# Engineering an antibody Fv against a YqzH family protein

The starting design was an antibody Fv modelled against a largely helical surface of a YqzH family protein from Bacillaceae.

Target sequence: MDHTFLAKLIAQVSKSYTHGETLPLTNEEEQQLIHTIREQQRAEPTSDLIDIIHDVVYRFFTDQPD

Starting design: VH: QVQLVQSGAEVKKPGSSVKVSCKASGGTYSNILISWVRQAPGQGLEWMGWINIKKGFPNYAQKFQGRVIITADESSNTAYMELNSLKSEDTAVYYCAKIAIERSPERIGAYHEWLDIWGQGTMVTVSS VL: DIVLTQTPLSLPVSLGDQASISCRSSQSLLDSNGNSYLHWYLQKPGQSPKLLIYKVSNRYSGVPDRFSGSGSGTDFTLKISRVEAEDLGVYFCSQDNLPKPLTFGAGTKLELK

Co-folded model of the target and the binder:
Amino acid sequence: MDHTFLAKLIAQVSKSYTHGETLPLTNEEEQQLIHTIREQQRAEPTSDLIDIIHDVVYRFFTDQPD
Amino acid sequence: QVQLVQSGAEVKKPGSSVKVSCKASGGTYSNILISWVRQAPGQGLEWMGWINIKKGFPNYAQKFQGRVIITADESSNTAYMELNSLKSEDTAVYYCAKIAIERSPERIGAYHEWLDIWGQGTMVTVSS
Amino acid sequence: DIVLTQTPLSLPVSLGDQASISCRSSQSLLDSNGNSYLHWYLQKPGQSPKLLIYKVSNRYSGVPDRFSGSGSGTDFTLKISRVEAEDLGVYFCSQDNLPKPLTFGAGTKLELK
Repeated sequence: MDHTFLAKLIAQVSKSYTHGETLPLTNEEEQQLIHTIREQQRAEPTSDLIDIIHDVVYRFFTDQPD
Repeated sequence: QVQLVQSGAEVKKPGSSVKVSCKASGGTYSNILISWVRQAPGQGLEWMGWINIKKGFPNYAQKFQGRVIITADESSNTAYMELNSLKSEDTAVYYCAKIAIERSPERIGAYHEWLDIWGQGTMVTVSS
Repeated sequence: DIVLTQTPLSLPVSLGDQASISCRSSQSLLDSNGNSYLHWYLQKPGQSPKLLIYKVSNRYSGVPDRFSGSGSGTDFTLKISRVEAEDLGVYFCSQDNLPKPLTFGAGTKLELK
């Protein structure tokens, strides 16, 4: 999955947590979220990508463990 | 056992601002998520927004967008709610409450939240 | 936003009565696992709200077993088998599904006849 595509989806999903303001994430945070999403795709190959992204973003903003 | 202690009652004039504090203490968890909820006299409960004290990213109810500022200080484990441009209809008791989260063991995205511990409330009276 | 409609808004009782309070949601509260994200709070006179029941039917710590919750999807009920004086106050249902807005019902006042 293209890095730029994932970054756009992460940014879109994150807007629900930041009341629509610009990207709240540092480059390091974005890279970590992308890494986590890719790992979870490999571990859960039958799960929809968008559901994985929502789950990973939720855990980031609520500080929930993997 | 987590406890939430809020700052004292305030009397304010229309057009001014108020900042209410909510200090979390006790318990075994370092990560505290706080919701702000208000209750006008004789009225129901109205959600205002939430914050993760550690992450510092606030989320606001649409009704309060642009008037409320929710912040946190991780070092003191304290959340703050500031409401600007006060009107008489902002007269209410303002509560902070801790968001409890439970994850279903079965599935991605199966989270449940509720408000398990509430502060004592802060009465804010807006009058001329 | 999800609207929660409570009925009745006022429930006069005698001590020892059974009481039943309804909460109806404008949208289904079911998650993909068949759980519903509906909770109940009690606000006693002069006090903050306190969690009573979470996830439809789970009693919070210290809540007596005369309180029970039921329902699924859009229709939920809170029952008190024998009302005691300490049960008087306002009962709120609530739904919470971050990052979506949290909402409350308007409340049901349980009061003596």

All structures and binding effects described here were computed, not measured. Binder residues are marked HC (heavy chain) or LC (light chain) and numbered sequentially along each chain; unmarked residues belong to the target.

The HC supplied most of the interface. Its first two binding loops, CDR-H1 and CDR-H2, gathered around target residues Phe60 to Asp63, with CDR-H2 also reaching Ser16 and Tyr17. CDR-H3 lay along the helix bearing Asp55, Tyr58 and Arg59, while LC Pro99 in CDR-L3 rested on Ser16 and Tyr17.

## 1. HC p.Trp50Phe and p.Asn59Ala

This double mutant's predicted affinity fell sharply from that of the starting design. In CDR-H2, HC Trp50 had lain against Tyr17, and HC Asn59 had hydrogen-bonded to the Ser16 backbone. The mutant could not be placed reliably, but a smaller ring and a missing amide plausibly loosened the same patch.

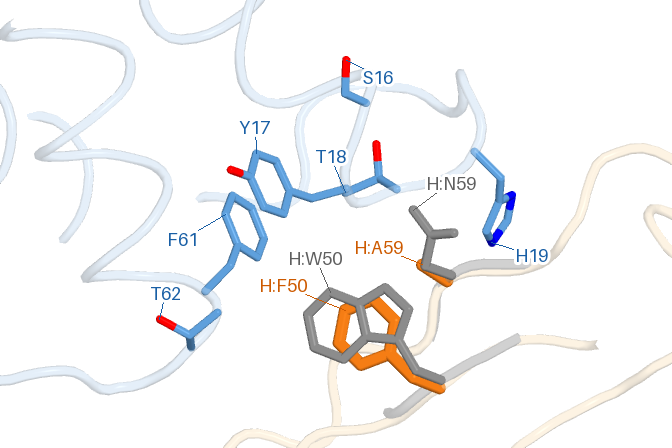
HC p.Trp50Phe and p.Asn59Ala are overlaid on the earlier pose near Ser16 and Tyr17, with old side chains gray, new ones orange and target residues blue. Here and below, any dashes link polar atoms that lie close in one sampled model; the text follows the consensus of the predictions, so the two can differ.

## 2. HC p.Lys54Asn and p.Lys55Thr, LC p.Leu98Met

Against the incumbent, still the starting design, modelled binding was judged far worse. In CDR-H2, HC Lys54 had formed a salt bridge with Asp63, and HC Lys55 had leaned on Phe60 and Asp63. LC Leu98 in CDR-L3 had only grazed Tyr58 and Thr62. No dependable pose emerged; removing positive charge beside Asp63 was a possible cause.

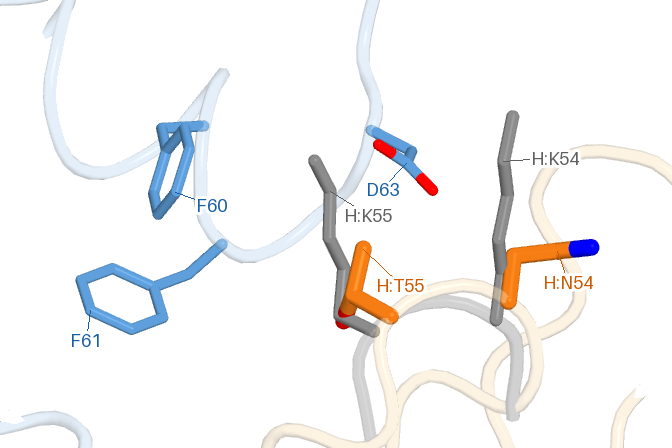
HC p.Lys54Asn and p.Lys55Thr appear with Phe60, Phe61 and Asp63.

## 3. HC p.Phe57Pro and p.Arg103Pro

For predicted binding, these swaps were highly detrimental. HC Phe57 in CDR-H2 had nestled against Pro24, Phe60 and Phe61. HC Arg103 in CDR-H3 had paired with Asp55, despite the like charge of nearby Arg59. Proline offers neither an aromatic face nor a charge and may have distorted both loops, though the mutant's placement was uncertain.

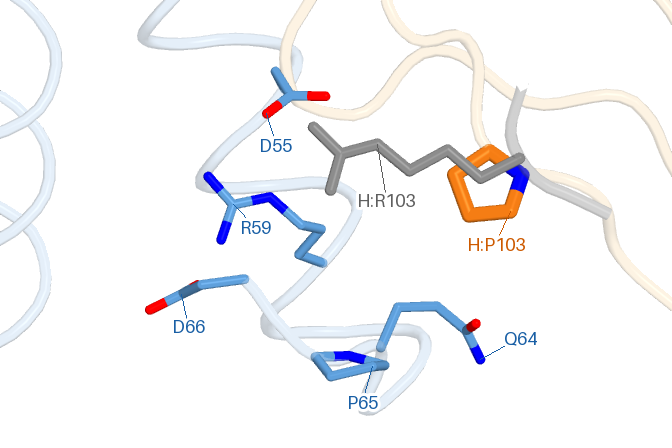
HC p.Arg103Pro is overlaid on the earlier pose beside Asp55 and Arg59.

## 4. HC p.Ile108Asn

With this swap, computed binding deteriorated versus the incumbent. HC Ile108 in CDR-H3 had fitted against Gln40, Glu44, Ile52 and Asp55, whereas asparagine merely brushed Asp51 and His54. The pose shifted, rearranging contacts as far away as CDR-H2. A polar amide apparently could not replace the hydrocarbon packing.

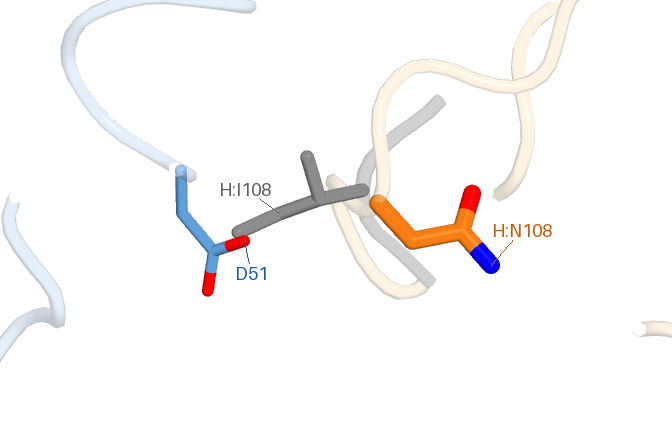
HC p.Ile108Asn is shown near Asp51, with the old binder laid onto the new pose.

## 5. HC p.Asn52Thr and p.Ile108Pro, LC p.Asp96Asn

These swaps were expected to strengthen the complex, and the mutant became the incumbent. In CDR-H2, HC position 52 traded a hydrogen bond to the Phe61 backbone for packing against Thr62 and Asp63. HC Pro108 kept Ile52 and Asp55 but exchanged Gln40 and Glu44 for Ser47 and Asp51. LC position 96 in CDR-L3 made no lasting contact in either form.

Nearby, HC Lys54 went from a salt bridge to simple packing with Asp63, and HC Lys55 gained a hydrogen bond to the Phe60 backbone. Compact side chains may have fitted better, but no swap could be credited alone.

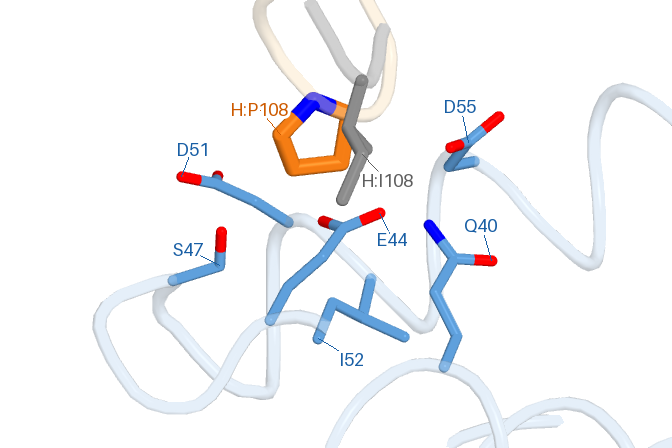
HC p.Ile108Pro sits among Gln40, Glu44, Ser47, Asp51, Ile52 and Asp55.

## 6. HC p.Asn31Tyr, p.Thr52Phe and p.Tyr111Glu

Computed against the incumbent, the outcome was strongly negative for binding. HC Asn31 in CDR-H1 had hydrogen-bonded to the Asp63 backbone, and HC Thr52 had touched Thr62 and Asp63. HC Tyr111 in CDR-H3 had hydrogen-bonded to Asp55 while covering Tyr58 and Arg59. Without a trustworthy pose, crowding by the new rings and repulsion between glutamate and Asp55 remained conjectures.

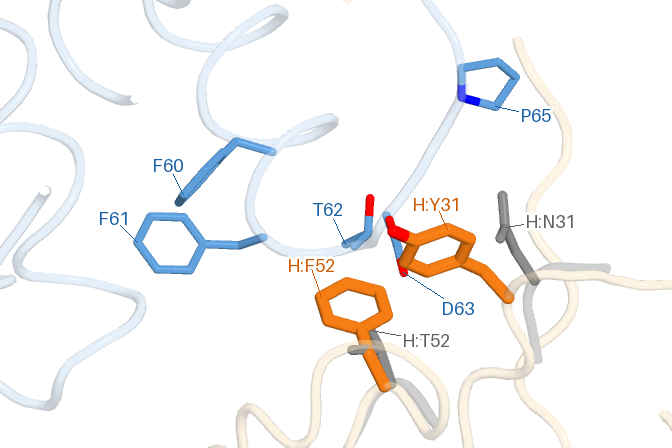
HC p.Asn31Tyr and p.Thr52Phe are overlaid on the earlier pose around Phe61, Thr62 and Asp63.

## 7. HC p.Asn31Tyr, p.Leu33Val and p.Tyr111Lys

The mutant's predicted affidity decreased greatly, and its position on the target was unresolved. Tyrosine added bulk where HC Asn31 had met Asp63, and valine shortened HC Leu33, the CDR-H1 partner of Thr62. Lysine removed the HC Tyr111 ring from Asp55, Tyr58 and Arg59. This mutant alone could not separate those effects.

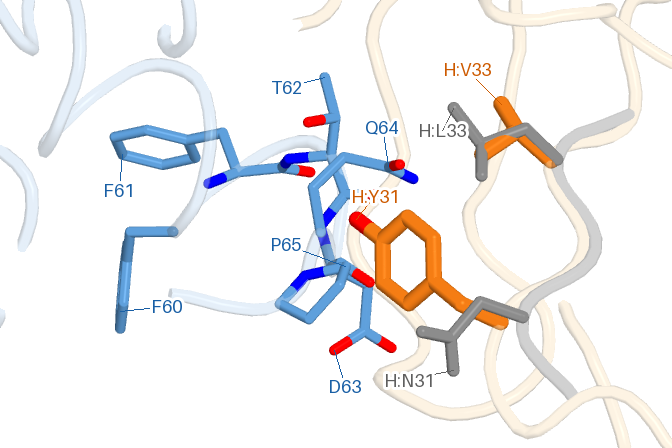
HC p.Asn31Tyr and p.Leu33Val are overlaid on the earlier pose near Thr62, Asp63 and Gln64.

## 8. HC p.Tyr111Thr

Compared with the incumbent, this mutant was predicted to bind worse. Threonine retained Tyr58 but lost Arg59 and the hydrogen bond and packing with Asp55. HC Pro108 also parted from Asp55, and HC Asn31 lost its hydrogen bond to Asp63. Threonine was probably too short to span this face of the helix.

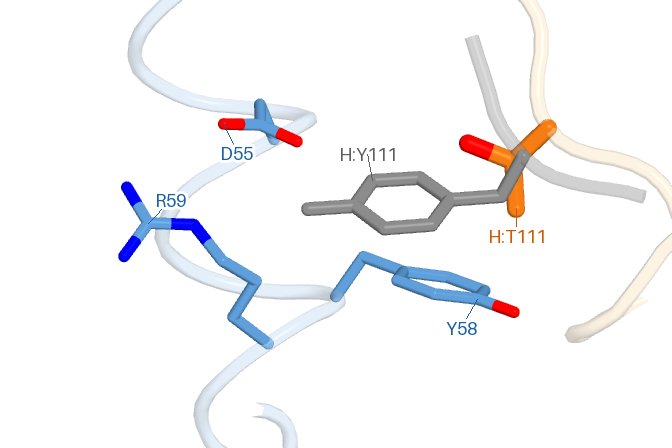
HC p.Tyr111Thr faces Asp55, Tyr58 and Arg59.

## 9. HC p.Tyr111Lys

For modelled binding, this swap was roughly neutral, and the incumbent stayed. Like threonine, lysine kept only Tyr58, so their direct contacts did not explain the difference. Its length and positive charge near Asp55 may have compensated, although no salt bridge appeared. The result pointed to the CDR-H1 swaps, or the combination, as the trouble in mutant 7.

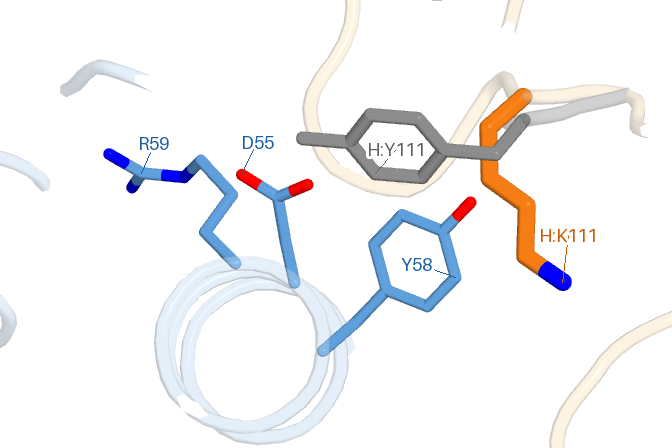
HC p.Tyr111Lys is drawn with Asp55, Tyr58 and Arg59.

## 10. HC p.Thr52Asn and p.Gly109Tyr, LC p.Pro99Asn

Predicted binding deteriorated with these swaps. HC Asn52 regained its bond to the Phe61 backbone at the expense of packing against Thr62 and Asp63. In CDR-H3, the backbone of HC Gly109 had hydrogen-bonded to Asp55, which tyrosine scarcely reached. LC Asn99 kept Tyr17 but lost Ser16. The salt bridge from HC Lys54 to Asp63 returned, apparently without offsetting these losses.

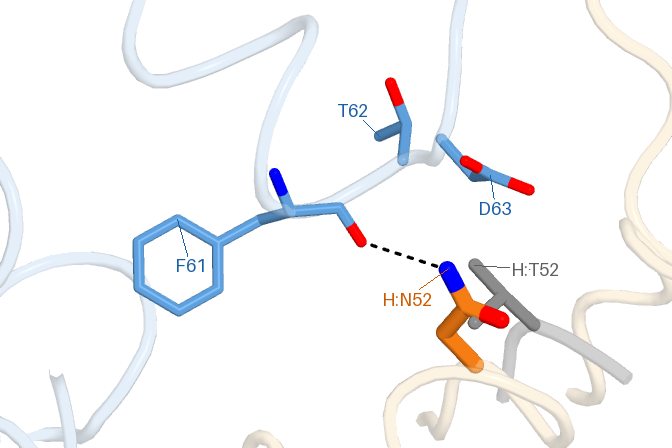
HC p.Thr52Asn lies beside Phe61, Thr62 and Asp63.

## 11. HC p.Leu33Ile, p.Pro108Arg and p.Tyr111Phe

This combination was expected to weaken the complex. HC Ile33 still met Thr62. HC Arg108 formed salt bridges with Glu44 and Asp55 but left Ser47, Asp51 and Ile52. HC Phe111 kept Tyr58 and Arg59 but, lacking a hydroxyl, lost Asp55. Charged groups must shed water to pair, so the new bridges may have repaid less than was lost.

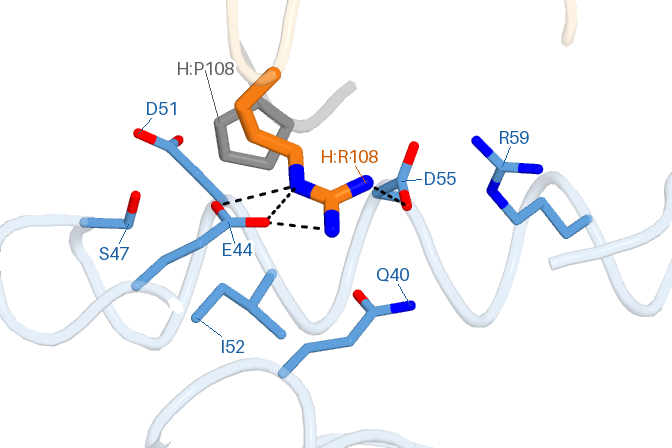
HC p.Pro108Arg is shown with Glu44, Ser47, Asp51, Ile52 and Asp55.

## 12. HC p.Ile101Thr and p.Tyr111Phe

The computed outcome for this pair was strongly negative, and no convincing pose was found. HC Ile101 in CDR-H3 had rested against Tyr58 and Gln64, and HC Tyr111 had hydrogen-bonded to Asp55. Reducing nonpolar surface beside Tyr58 while deleting the tyrosine hydroxyl may have undermined the loop's hold.

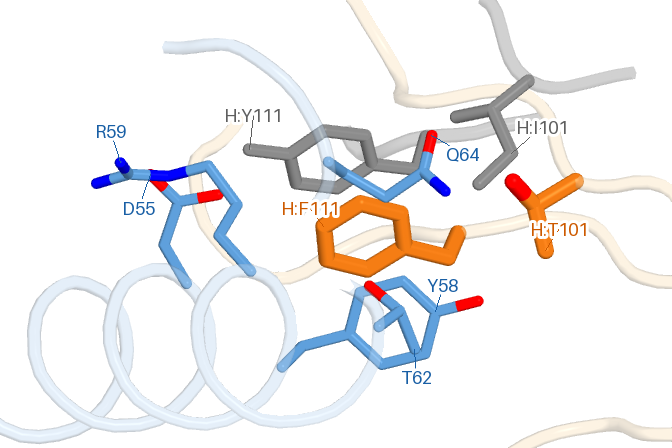
HC p.Ile101Thr and p.Tyr111Phe appear near Asp55, Tyr58, Arg59 and Gln64.

## 13. HC p.Pro108Tyr

The mutant's modelled affidity decreased. Proline had tucked against Ser47, Asp51, Ile52 and Asp55, whereas tyrosine found no stable partner. HC Lys55 gained a salt bridge to Asp63, but HC Asn31 and HC Lys54 lost interactions there. The large ring probably did not fit the space that proline had occupied.

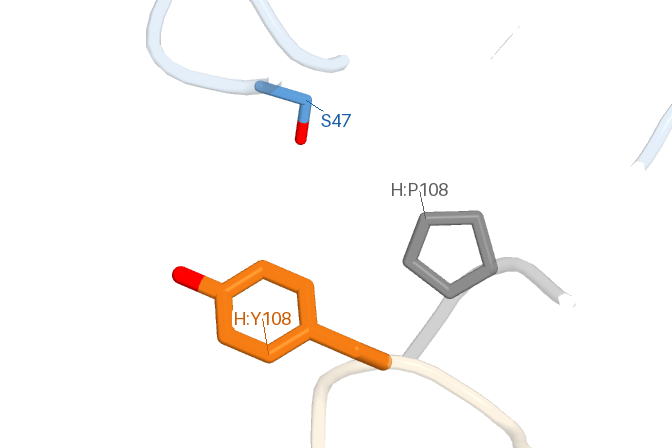
HC p.Pro108Tyr is shown near Ser47, with the old binder laid onto the new pose.

## 14. HC p.Pro108Ser

Set against the incumbent, this mutant's computed binding was judged worse. Serine replaced all of proline's packing with a hydrogen bond to Gln40. Small size was therefore not enough; the position seemed to reward compact nonpolar surface, and perhaps a restrained backbone.

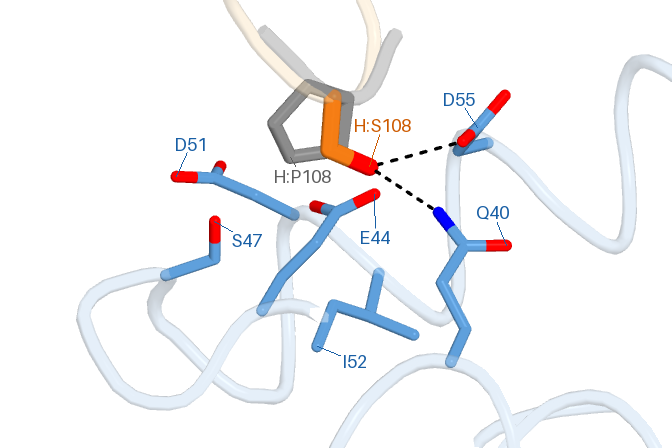
HC p.Pro108Ser is drawn with Gln40, Ser47, Asp51, Ile52 and Asp55.

## 15. HC p.Pro58Thr and p.Ile101Val

For predicted binding, these swaps were beneficial, and both entered the incumbent. HC Thr58 in CDR-H2 lightly brushed Tyr17, where proline had made no regular contact. HC Val101 preserved the packing against Tyr58 and Gln64, while HC Asn31 lost its hydrogen bond to Asp63. The contacts did not explain the gain, and neither swap was tested alone.

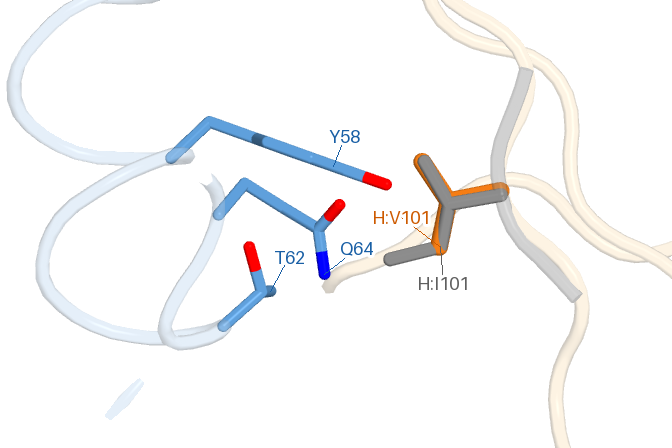
HC p.Ile101Val sits beside Tyr58, Thr62 and Gln64.

## 16. HC p.Leu33His and p.Thr58Pro

Modelled binding deteriorated steeply versus the incumbent. HC His33 kept leucine's contact with Thr62 and added hydrogen bonds to that residue's backbone and to Gln64. HC Pro58, like threonine, only skimmed Tyr17. Partly burying a polar ring, restoring proline, or both may have cost more than the added bonds supplied.

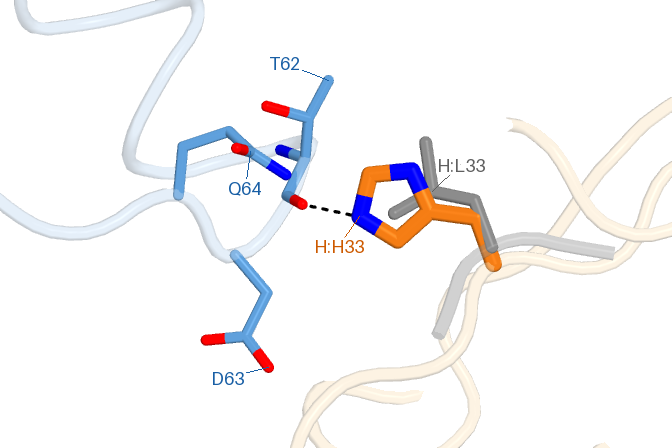
HC p.Leu33His appears with Thr62, Asp63 and Gln64.

## 17. HC p.Glu113Thr

This swap was expected to weaken the complex. HC Glu113 in CDR-H3 had both pressed against Tyr58 and hydrogen-bonded to it, whereas threonine hardly made contact. With no changes noted elsewhere, the loss of glutamate's reach and hydrogen-bond acceptor was the likely cause.

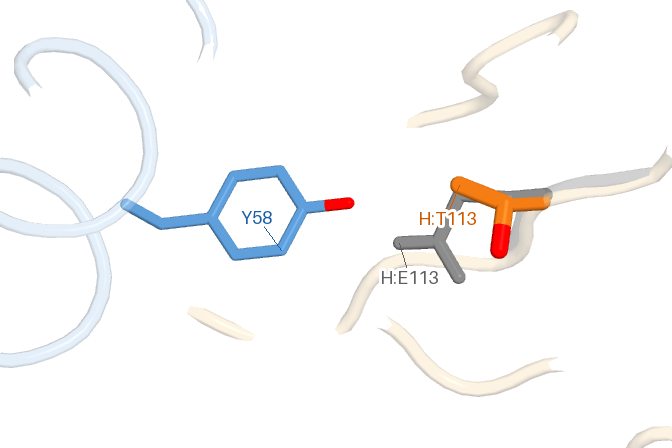
HC p.Glu113Thr is shown next to Tyr58.

## 18. HC p.Ala110Val

Computed against the incumbent, the outcome was positive for binding, and the swap was kept. Neither side chain at this CDR-H3 position touched the target consistently, so direct contacts offered no explanation. Branched valine may have steadied the loop between HC Pro108 and HC Tyr111.

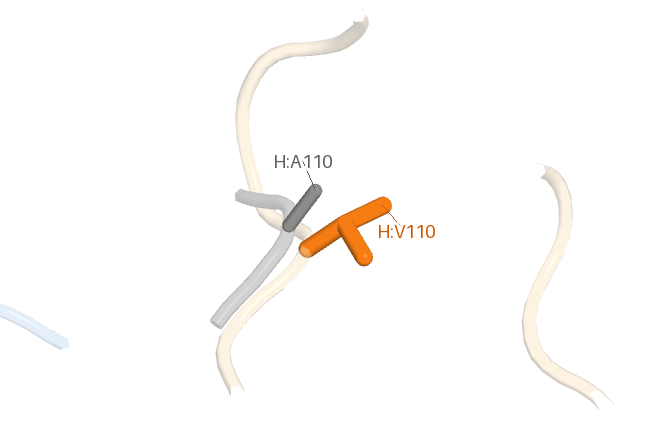
HC p.Ala110Val is shown with no target residue close enough to draw.

## The resulting design and what the target favors

Mutant 18 was the best design overall, with a confidently modelled interface and far better predicted binding than the start. It carried HC p.Asn52Thr, p.Pro58Thr, p.Ile101Val, p.Ile108Pro and p.Ala110Val, together with LC p.Asp96Asn.

Final design: VH: QVQLVQSGAEVKKPGSSVKVSCKASGGTYSNILISWVRQAPGQGLEWMGWITIKKGFTNYAQKFQGRVIITADESSNTAYMELNSLKSEDTAVYYCAKIAVERSPERPGVYHEWLDIWGQGTMVTVSS VL: DIVLTQTPLSLPVSLGDQASISCRSSQSLLDSNGNSYLHWYLQKPGQSPKLLIYKVSNRYSGVPDRFSGSGSGTDFTLKISRVEAEDLGVYFCSQNNLPKPLTFGAGTKLELK

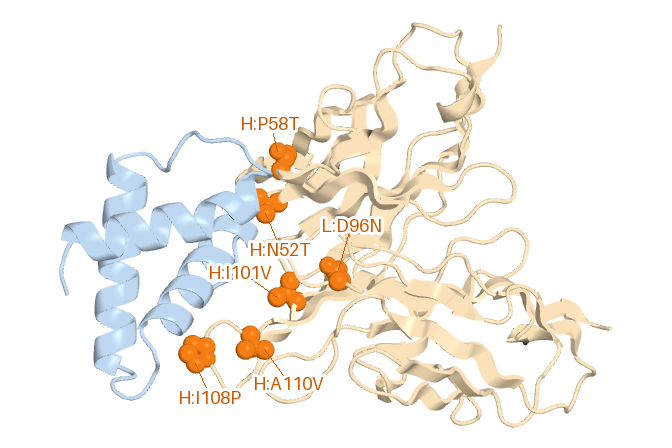
The whole final complex shows the target in pale blue and the binder in pale orange, with side chains that differ from the start as orange spheres.

The predictions favored a CDR-H3 fitted closely to the helix from Asp51 to Tyr58. Single swaps supported a compact nonpolar residue at HC 108, valine at HC 110, tyrosine or lysine at HC 111, and glutamate at HC 113 to reach Tyr58. Combined swaps suggested keeping HC 101 aliphatic. In the final model, HC Arg103 and HC Arg107 formed salt bridges with Asp55 and Asp51, respectively.

From Phe60 to Asp63, where the evidence came from combinations, the favored arrangement was leucine at HC 33, threonine at HC 52, an aromatic ring at HC 57, and lysines at HC 54 and 55, the latter finally bridging to Asp63. At the other edge, LC Pro99 covered Ser16 and Tyr17, while HC Asn59 and the backbone of framework residue HC Tyr60 met His19.

The predictions argued against polar or bulky residues at HC 108 and against shortening HC 111 or 113 to threonine. Less directly, they disfavored new rings crowded around Thr62 and Asp63 and the removal of positive charge there. Extra hydrogen bonds or salt bridges were no dependable substitute for a close fit.